# Questions at the Interface: A Nanobody Against CheX

The target is CheX, a chemotaxis phosphatase from Granulicella, shown here as a sequence that may be one domain of it. The binder is a nanobody.

Target sequence: MTLTDLATPENLEAQIAVATQAFAILAGMEVFPSPPNHAADDDQAAISARIQYMGESQGSLRIECSPSIAFTFTHLVMGVETPGAFNSDVGDAVGELINTIGGNLKGLLSCDTRIDTPEVFAKASEMEVMAPHMQLSCLHFDSAFGAFRLVLSTDFKKDVRGRRVREKKA

Starting nanobody sequence: QVQLAESGGGLVQPGGSLRLSCSASGGIDGLYYVGWYRQAPGKQRELVASIYLLKKIITNYADSVKGRFTISRDNVEKRVYLEMNNLKPEDTAVYYCNALDPLDEYWGQGTQVTVSS

Modelled complex:
């Protein structure tokens, strides 16, 4: 199974299961797939985390959380008072979350793939564009504490002169 | 681009029944979610019923329609239906089909349902 295969309709259930299990196992929090909220406030895009896939598969996974779900998750995982703003506890908890989801999805890949250290941002606009990429899927979730989305992307490979080439399926 | 088409709307008396249908260009096999929303004049659009088209089928209903409406998939015709029974005047609205594939969201143009004596 490749990164591209994970984003096919027949394999989306694997992404959904990994995400829901991560929230349940780490925090005892129930989350479920949901359509996009078109009347949403800024909660859905406020706090972001990303990991990179490297090796035979190249791409990234990111989660974009409303502050309410991120702060509640942090309280449940770390046993601290629910944060009122982004801080190092939120960074650590959401980093653990994306690392758990990303690592479990990596376990479904049939090729030699590594993940890097998670990066967590107080808002998505702080995320640097590192390499050209193509989004493969964008899954939306909801909970009693807010919403999030999970975005899987693949990178374009470069040749020896730095020119872009499309990554082939495994 | 996927194009959604709704059908089955119309005028019906209170207590009557209608079946709405949603179809997609190229069929529904690429979609993992279909939802029916409705919007009455002067009101916000609201979710009525939804179905996730995964290996495990998951359905959801608004409280106002539970026990009266049923959302289902037809594997032969590649359509999603909303069966509406025991219709009430407050069910009068434009009903919209909404769908998701892995990347994008799609909306139909809507079909009118009117429940009146």

Every structure and every outcome below is a computer prediction, not a laboratory measurement. Residues are numbered sequentially along each chain as shown.

## Aspartate 29 to leucine, proline 102 to glutamate

Problem: Two binder loops change at once. In CDR1, a charged residue becomes greasy; in CDR3, a rigid, nonpolar proline becomes a flexible acid. Does the pair help the starting design, which is our first working design?

Solution: The mutant is a poorer predicted binder, so neither mutation is kept. Originally, the binder's Pro102 packs against the target's Pro9, Leu12 and Ser137, and its backbone hydrogen-bonds with the backbone of Cys138. Asp29 only grazes Pro9. The model finds no reliable placement for the mutant, so its new contacts cannot be read, and the two mutations cannot be judged separately.

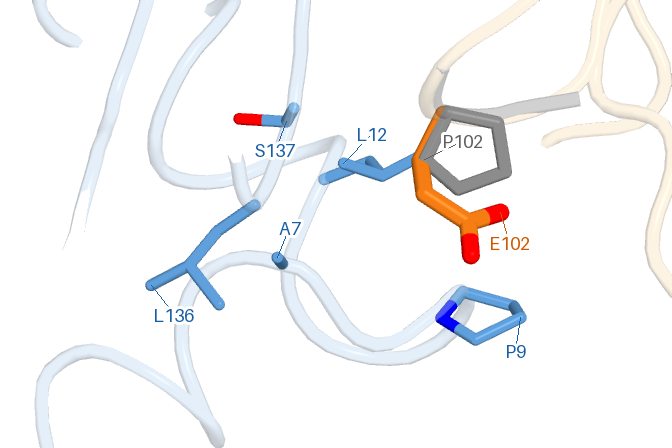
Close-up of proline 102 to glutamate, with the old side chain in gray, the new one in orange and target residues including Pro9, Leu12 and Ser137 in blue. Dashes in these pictures mark polar contacts in a single prediction; only those that persist from model to model count as bonds in the text.

## Proline 102 to aspartate

Problem: Now position 102 in CDR3 changes alone, from proline to aspartate, a shorter acid than glutamate. What happens when nothing else moves?

Solution: Predicted affinity decreases by a large margin, and the working design keeps its proline. That proline rests on the target's Pro9, Leu12 and Ser137, beside the backbone pairing with Cys138. No trustworthy pose emerges with aspartate. A likely reason is that a charged side chain is a poor substitute for a nonpolar one against Pro9 and Leu12.

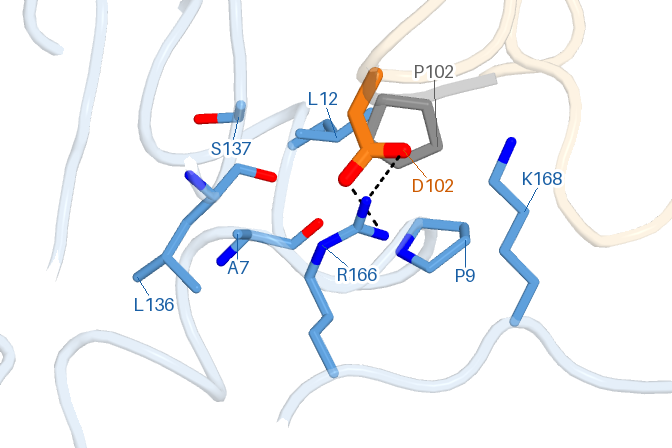
Close-up of proline 102 to aspartate, with target residues including Pro9, Leu12 and Ser137.

## Tyrosine 33 to phenylalanine

Problem: In CDR1, tyrosine 33 loses its hydroxyl and keeps its ring. How much is that hydroxyl worth?

Solution: Almost nothing, since the calculation rates the mutant level with the working design, which stays unchanged. Before and after, the ring at position 33 packs on the target's Pro35. Elsewhere, the binder's Leu103 gives up its contact with Ser137. The tyrosine makes no recorded hydrogen bond to the target, so the ring probably supplies most of what this position offers.

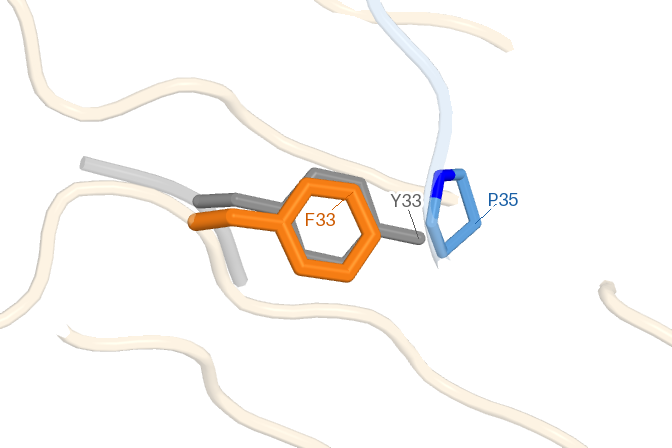
Close-up of tyrosine 33 to phenylalanine beside the target's Pro35.

## Tyrosine 32 to aspartate, tyrosine 52 to tryptophan, proline 102 to leucine

Problem: Three loops change together. CDR1 swaps an aromatic ring for an acid, CDR2 takes a larger ring, and CDR3 trades proline for another nonpolar residue. Can the combination hold?

Solution: It is strongly disfavored by the calculation, and all three mutations are dropped. In the working design, Tyr32 packs on the target's Leu12 and Leu139. Tyr52 packs on Pro33, and its side chain hydrogen-bonds to the backbone of Pro33 and Ser34. Pro102 keeps the contacts already described. The mutant has no dependable pose, so the blame cannot be divided among the three.

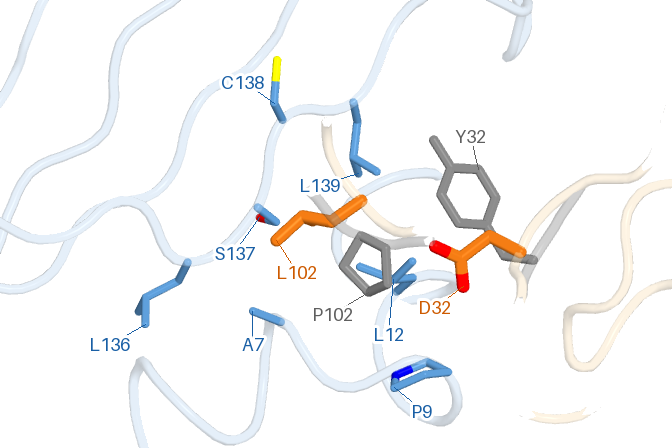
Close-up of proline 102 to leucine and tyrosine 32 to aspartate, laid onto the earlier design's pose, with target residues including Pro9, Leu12 and Leu139.

## Glutamate 105 to valine

Problem: Near the end of CDR3, glutamate 105 becomes valine, which is smaller and uncharged. Does the interface prefer a greasy residue here?

Solution: Not this one: the mutation is expected to reduce affinity greatly, and glutamate remains. Glu105 packs on the target's Pro36 and His38 and also hydrogen-bonds to His38. With valine, the model cannot place the binder convincingly. Valine's side chain forms no hydrogen bonds and is small, so it probably leaves the lost contact unreplaced.

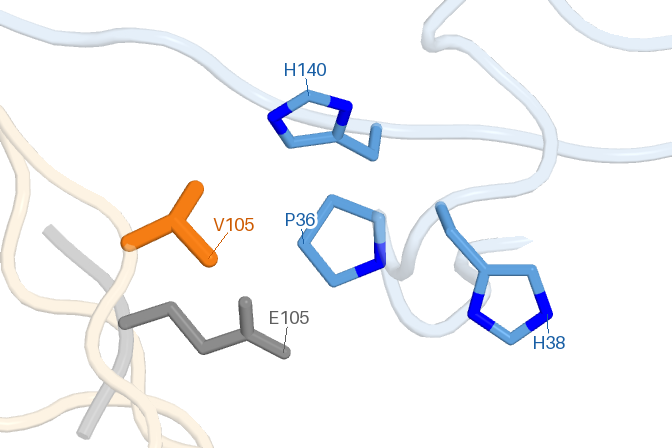
Close-up of glutamate 105 to valine, with the target's Pro36, His38 and His140.

## Tyrosine 32 to phenylalanine, tyrosine 52 to glutamine, proline 102 to serine

Problem: The same three positions return with different chemistry. Position 32 keeps its ring, position 52 becomes polar and flexible, and position 102 becomes small and polar. Is this set any kinder?

Solution: The mutant is a far poorer predicted binder, and the working design stands. At stake are the contacts of Tyr32 with the target's Leu12 and Leu139, of Tyr52 with Pro33 and Ser34, and of Pro102 with Pro9, Leu12, Ser137 and Cys138. Once more the modelled pose is unreliable. Nothing isolates the culprit.

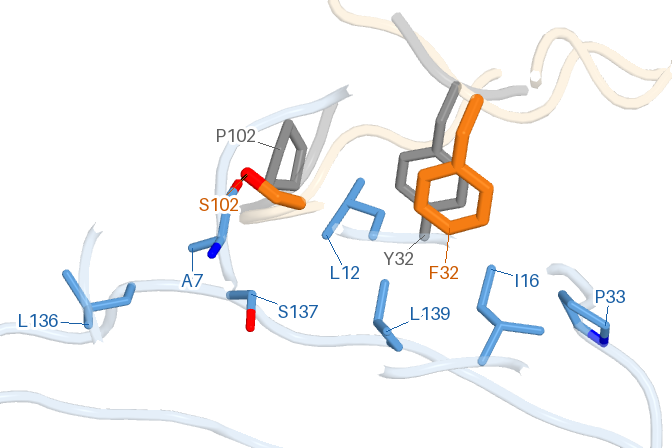
Close-up of proline 102 to serine and tyrosine 32 to phenylalanine, with target residues including Leu12, Ser137 and Leu139.

## Isoleucine 28 to threonine, glycine 30 to aspartate, leucine 100 to isoleucine

Problem: Two CDR1 residues turn more polar, while leucine 100 in CDR3 merely changes shape. Would you expect a small effect or a big one?

Solution: A big one: the mutant is heavily disfavored by the calculation and is set aside. Ile28 has no steady contact with the target, and Gly30 only brushes Pro9. Leu100 packs on Pro36. Without a firm pose for the mutant, the contacts do not explain which mutation matters.

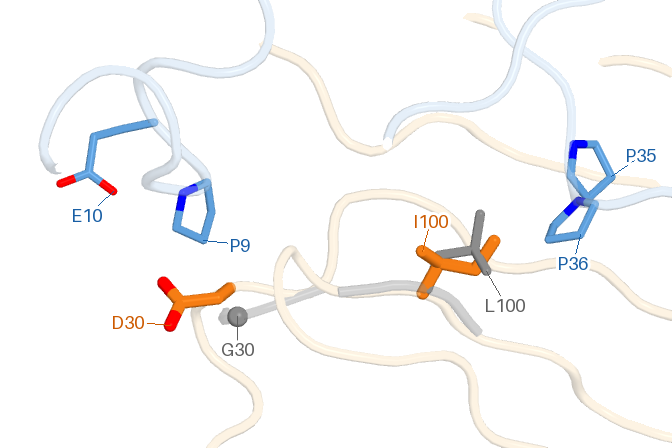
Close-up of leucine 100 to isoleucine and glycine 30 to aspartate, laid onto the earlier design's pose, with the target's Pro9, Glu10, Pro35 and Pro36.

## Glutamate 105 to tyrosine

Problem: Position 105 in CDR3 comes up again, this time exchanging its negative charge for a large aromatic ring. Is the trade worthwhile?

Solution: Predicted affinity increases, and the working design now carries Tyr105. Glutamate's packing on the target's Pro36 and His38, and its hydrogen bond to His38, give way to packing on Pro35, Pro36 and His140. The whole pose shifts: Tyr32 gains Ile16, while Tyr37 and Arg45 reach Asn37. Leu100, Pro102 and Leu103 each lose a contact. The aromatic surface probably suits this proline-rich patch.

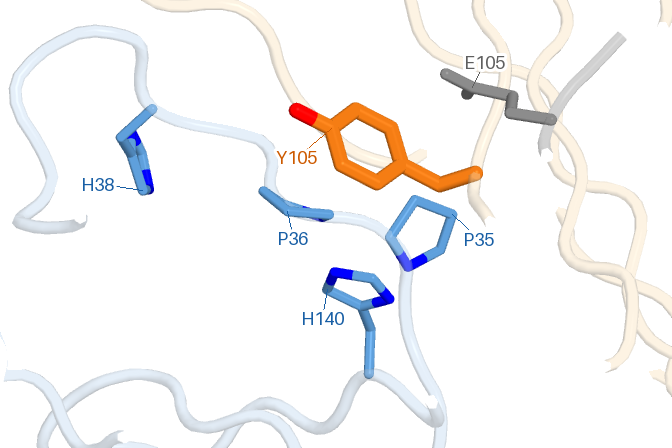
Close-up of glutamate 105 to tyrosine, with the target's Pro35, Pro36, His38 and His140.

## Tyrosine 33 to phenylalanine, valine 34 to tyrosine, tyrosine 52 to leucine

Problem: Two CDR1 residues and one in CDR2 change. Two hydroxyls disappear at positions 33 and 52, and one appears at 34. Where does the balance fall?

Solution: The mutant is a better predicted binder, and all three mutations join the working design. Phe33 spreads from the target's Pro35 to Pro33, Ser34 and Pro35. Leu52 still packs on Pro33 but gives up tyrosine's side-chain hydrogen bond to that residue's backbone. Position 34 has no steady target contact either way. Leu103 now packs on Gln135, Leu136 and Ser137. The gain belongs to the trio, not to any one member.

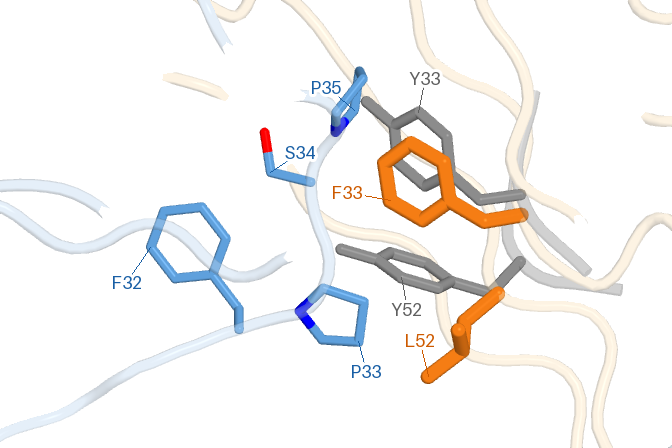
Close-up of tyrosine 33 to phenylalanine and tyrosine 52 to leucine, with the target's Phe32, Pro33, Ser34 and Pro35.

## Leucine 100 to glycine

Problem: In CDR3, leucine 100 is cut back to glycine, which has no side chain beyond a hydrogen. How much does the leucine contribute?

Solution: A great deal, by this prediction: the mutation is expected to hurt severely, and leucine stays. In the current pose Leu100 packs on the target's Pro33, Ser34 and Pro35. The glycine mutant has no pose worth reading. Losing the nonpolar side chain that covers this stretch is the likely reason.

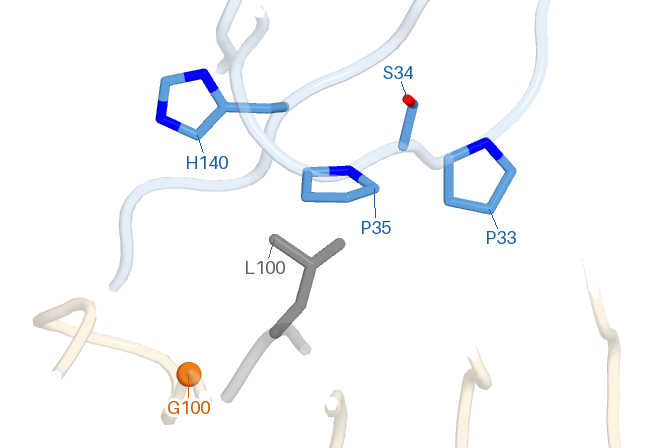
Close-up of leucine 100 to glycine, with the target's Pro33, Ser34, Pro35 and His140.

## Tyrosine 105 to glutamate

Problem: Position 105 goes back to the glutamate of the starting design, but its surroundings have since changed. Does the original residue still serve?

Solution: It is strongly disfavored by the calculation, and Tyr105 remains. The tyrosine packs on the target's Pro35, Pro36 and His140; the mutant's placement is too uncertain to show what glutamate does instead. Glutamate is smaller and charged, so it probably cannot replace the aromatic surface that the design now uses.

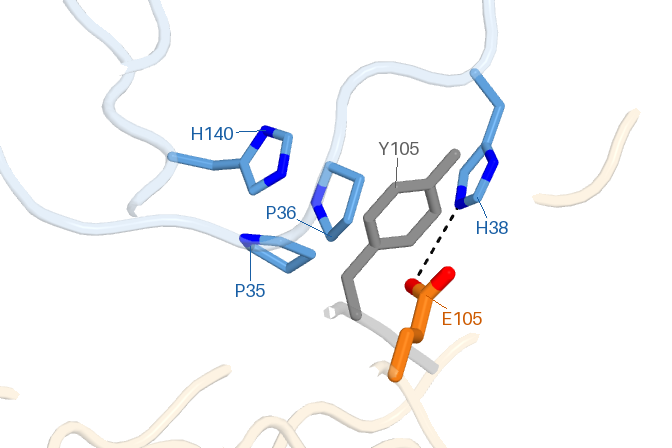
Close-up of tyrosine 105 to glutamate, with the target's Pro35, Pro36, His38 and His140.

## Glycine 30 to phenylalanine, leucine 100 to methionine

Problem: CDR1 gains a large aromatic side chain where there was none, and CDR3 swaps one nonpolar residue for a longer, more flexible one. Do these additions pay?

Solution: The pair is expected to enhance affinity, and both mutations enter the working design. Gly30 has no steady contact, whereas Phe30 packs on the target's Pro9. Met100 keeps leucine's packing on Pro33, Ser34 and Pro35. Phe33 loses its touch on Ser34. The new contact with Pro9 may account for the gain, but the two mutations are not tested apart.

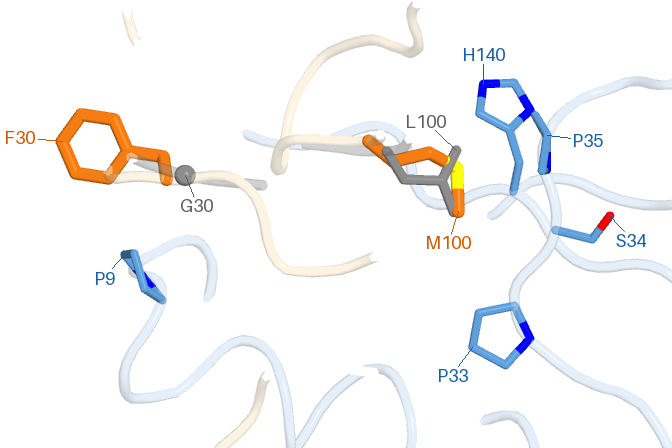
Close-up of leucine 100 to methionine and glycine 30 to phenylalanine, with the target's Pro9, Pro33, Ser34, Pro35 and His140.

## Phenylalanine 30 to isoleucine, leucine 54 to threonine, leucine 103 to lysine

Problem: One mutation per CDR: a ring becomes a branched nonpolar chain, a leucine becomes a small polar residue, and another leucine becomes a positive charge. What gives?

Solution: The mutant is a poorer predicted binder, so the working design is untouched. Ile30 still packs on the target's Pro9. Thr54 keeps Glu13 but loses Ile16. Lys103 has only slight contact with Gln135, Leu136 and Cys138, where Leu103 packs firmly on Gln135, Leu136 and Ser137. The weakened nonpolar packing probably contributes, though the shares are unknown.

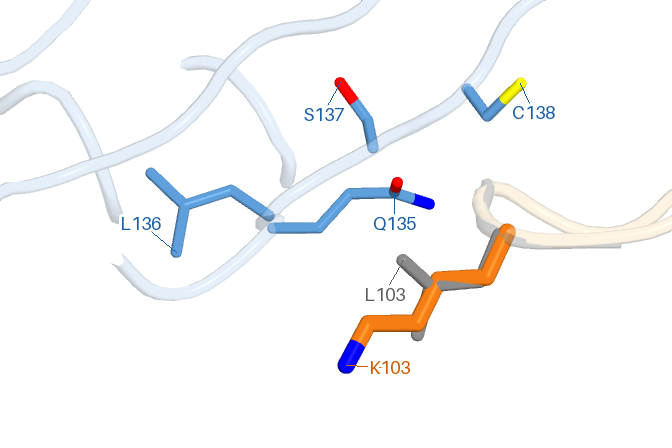
Close-up of leucine 103 to lysine, with the target's Gln135, Leu136, Ser137 and Cys138.

## Leucine 54 to tyrosine

Problem: In CDR2, leucine 54 becomes tyrosine, with more surface and a hydroxyl. Does extra bulk help here?

Solution: No, predicted affinity decreases sharply, and Leu54 is retained. Yet Tyr54 still packs on the target's Glu13 and Ile16, just as leucine does, and Met100 even gains His140. What disappears is the hydrogen bond from the backbone of the neighboring Lys55 to Glu13. That loss may matter, but the contacts alone do not fully explain so large a drop.

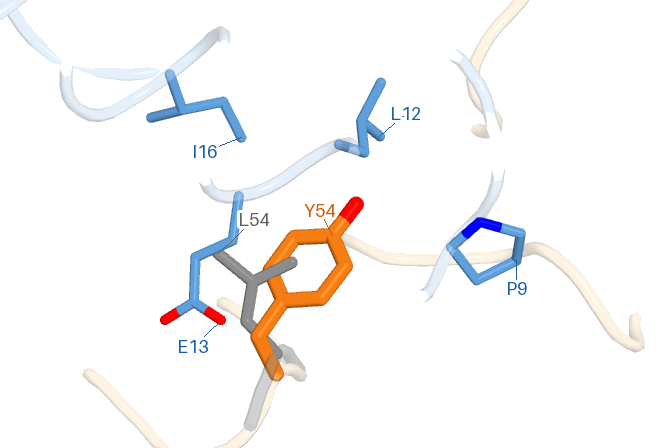
Close-up of leucine 54 to tyrosine, with the target's Pro9, Leu12, Glu13 and Ile16.

## Lysine 56 to arginine, methionine 100 to asparagine, leucine 103 to glutamine

Problem: CDR2 exchanges one positive charge for another, while two nonpolar CDR3 residues become polar amides. Can hydrogen bonds stand in for greasy packing?

Solution: The calculation puts this mutant far below the working design, which carries on as before. Arg56 barely meets the target's Glu13. Asn100 has only faint contact with Ser34, Pro35 and His140, in place of methionine's packing on Pro33, Ser34 and Pro35. Gln103 hydrogen-bonds to Gln135 and to the backbone of Leu136, but leucine's packing is gone. The new hydrogen bonds apparently do not compensate for the lost nonpolar contact.

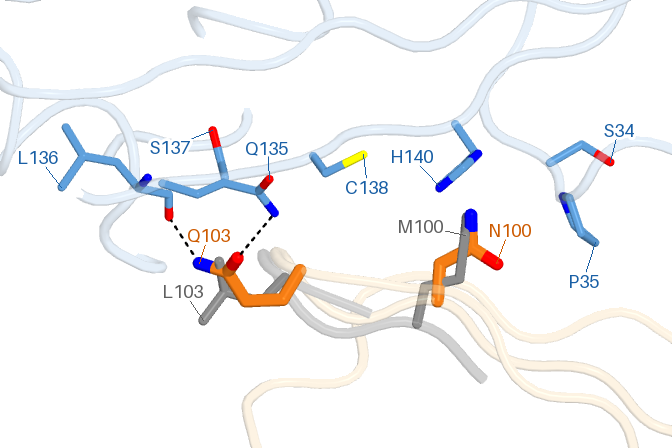
Close-up of leucine 103 to glutamine and methionine 100 to asparagine, with target residues including Ser34, Pro35, Gln135 and Leu136.

## Phenylalanine 30 to tryptophan, leucine 54 to tyrosine

Problem: Tyrosine at position 54 in CDR2 returns, now accompanied by a larger ring at position 30 in CDR1. Does the partner change the verdict?

Solution: The mutant is still disfavored, and neither mutation is adopted. Trp30 packs on the target's Pro9, as phenylalanine does, and Tyr54 keeps Glu13 and Ile16. The backbone hydrogen bond from Lys55 to Glu13 is lost again. This matches the pattern of tyrosine 54 alone, but it leaves tryptophan's own effect open.

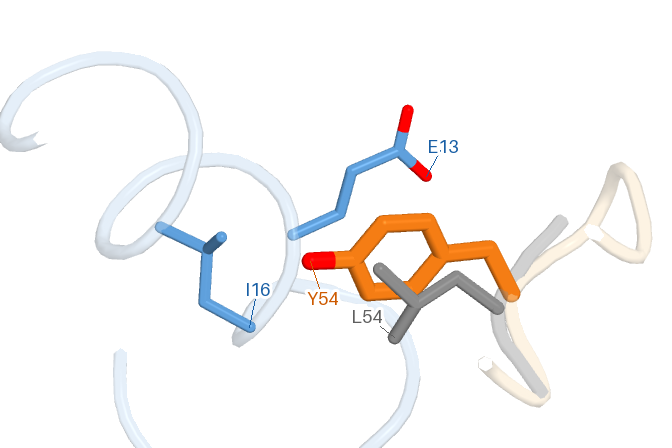
Close-up of leucine 54 to tyrosine from the mutant that also changes position 30, with the target's Glu13 and Ile16.

## Phenylalanine 30 to valine, phenylalanine 33 to histidine, tyrosine 105 to phenylalanine

Problem: Two CDR1 rings change, one to a small nonpolar residue and one to a polar ring, while Tyr105 in CDR3 loses only its hydroxyl. Is the interface tolerant?

Solution: The set is expected to hurt, and the working design holds. Val30 remains on the target's Pro9, and Phe105 packs on Pro35, Pro36 and His140 just as tyrosine does. His33 keeps Pro33 but loses Pro35. That is the one recorded loss, and it may contribute; the contacts cannot settle the matter.

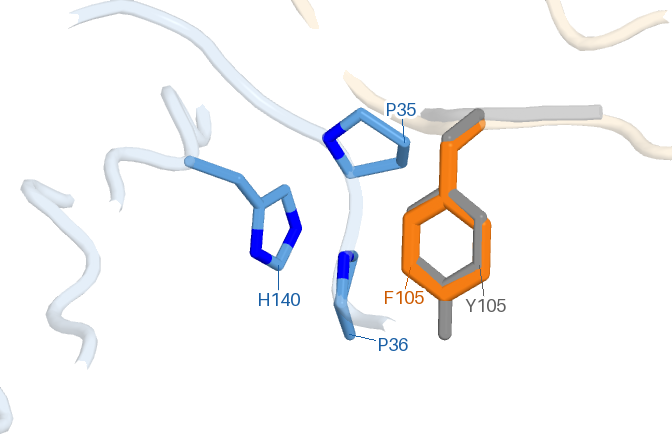
Close-up of tyrosine 105 to phenylalanine, with the target's Pro35, Pro36 and His140.

## Phenylalanine 30 to leucine, tyrosine 32 to phenylalanine, phenylalanine 33 to tryptophan

Problem: Three CDR1 positions stay nonpolar or aromatic but change size or lose a hydroxyl. Is keeping the general character enough?

Solution: It is not, for this combination: predicted affinity falls steeply, and all three mutations are rejected. Leu30 keeps the target's Pro9, and Trp33 even adds Ser34 and a side-chain hydrogen bond to the backbone of Pro33. However, Phe32 loses Ile16, Arg45 loses its hydrogen bond to Asn37, Leu52 leaves Pro33 and Leu54 leaves Ile16. The local gains come with wider losses, and no single mutation can be blamed.

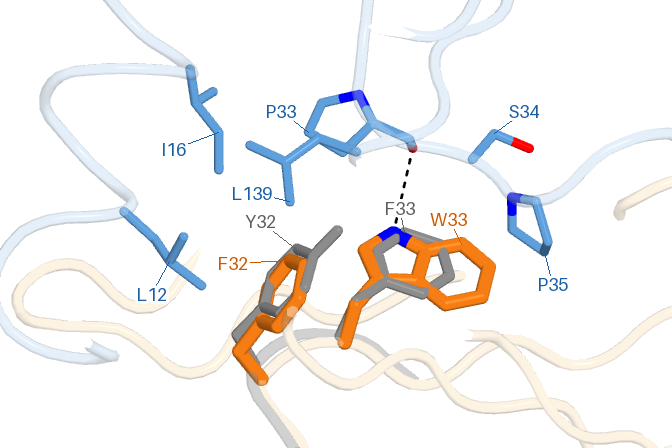
Close-up of tyrosine 32 to phenylalanine and phenylalanine 33 to tryptophan, with target residues including Leu12, Ile16, Pro33 and Pro35.

## The best design

The best design is therefore the one carrying Phe30, Phe33, Tyr34, Leu52, Met100 and Tyr105. It is a far better predicted binder than the starting nanobody, and its modelled interface is confident.

Final nanobody sequence: QVQLAESGGGLVQPGGSLRLSCSASGGIDFLYFYGWYRQAPGKQRELVASILLLKKIITNYADSVKGRFTISRDNVEKRVYLEMNNLKPEDTAVYYCNAMDPLDYYWGQGTQVTVSS

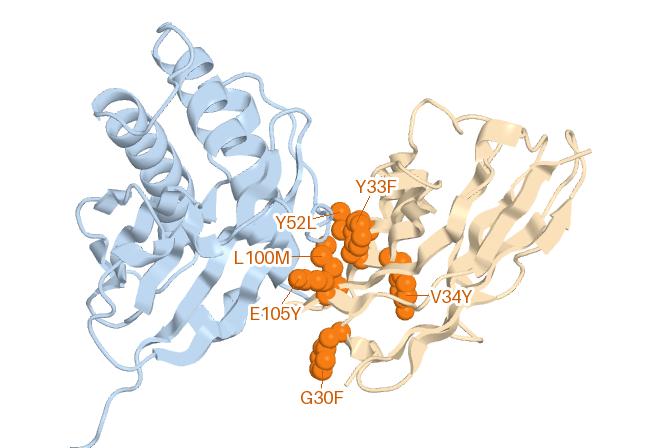
The whole final complex, with the target in pale blue, the binder in pale orange and the side chains that differ from the start as orange spheres.

## What this target wants from a binder

The predictions favor nonpolar and aromatic side chains over the target's proline-rich loop, Pro33 to Pro36. At position 105, tyrosine outranks glutamate in both direct comparisons, and valine fails in the starting design. Position 100 needs a nonpolar side chain: leucine and methionine serve, glycine is strongly disfavored, and isoleucine and asparagine appear only in losing combinations. Position 33 suits phenylalanine, while Leu52 arrives within a successful trio.

Around the target's helix, Leu54 beats tyrosine, and the backbone of Lys55 meets Glu13. Tyr32 covers Leu12, Ile16 and Leu139; its replacements fail only in company, so its own weight is uncertain. Phe30 reaches Pro9, but other nonpolar residues reach it too, in mutants that lose for unresolved reasons.

Along the strand from Gln135 to Cys138, keep Pro102 and Leu103. Aspartate at 102 is clearly disfavored; the case against lysine or glutamine at 103 is suggestive, since both came with other changes. Above all, avoid placing charge at 102 or stripping the side chain from 100, and do not assume that a preserved contact means preserved affinity.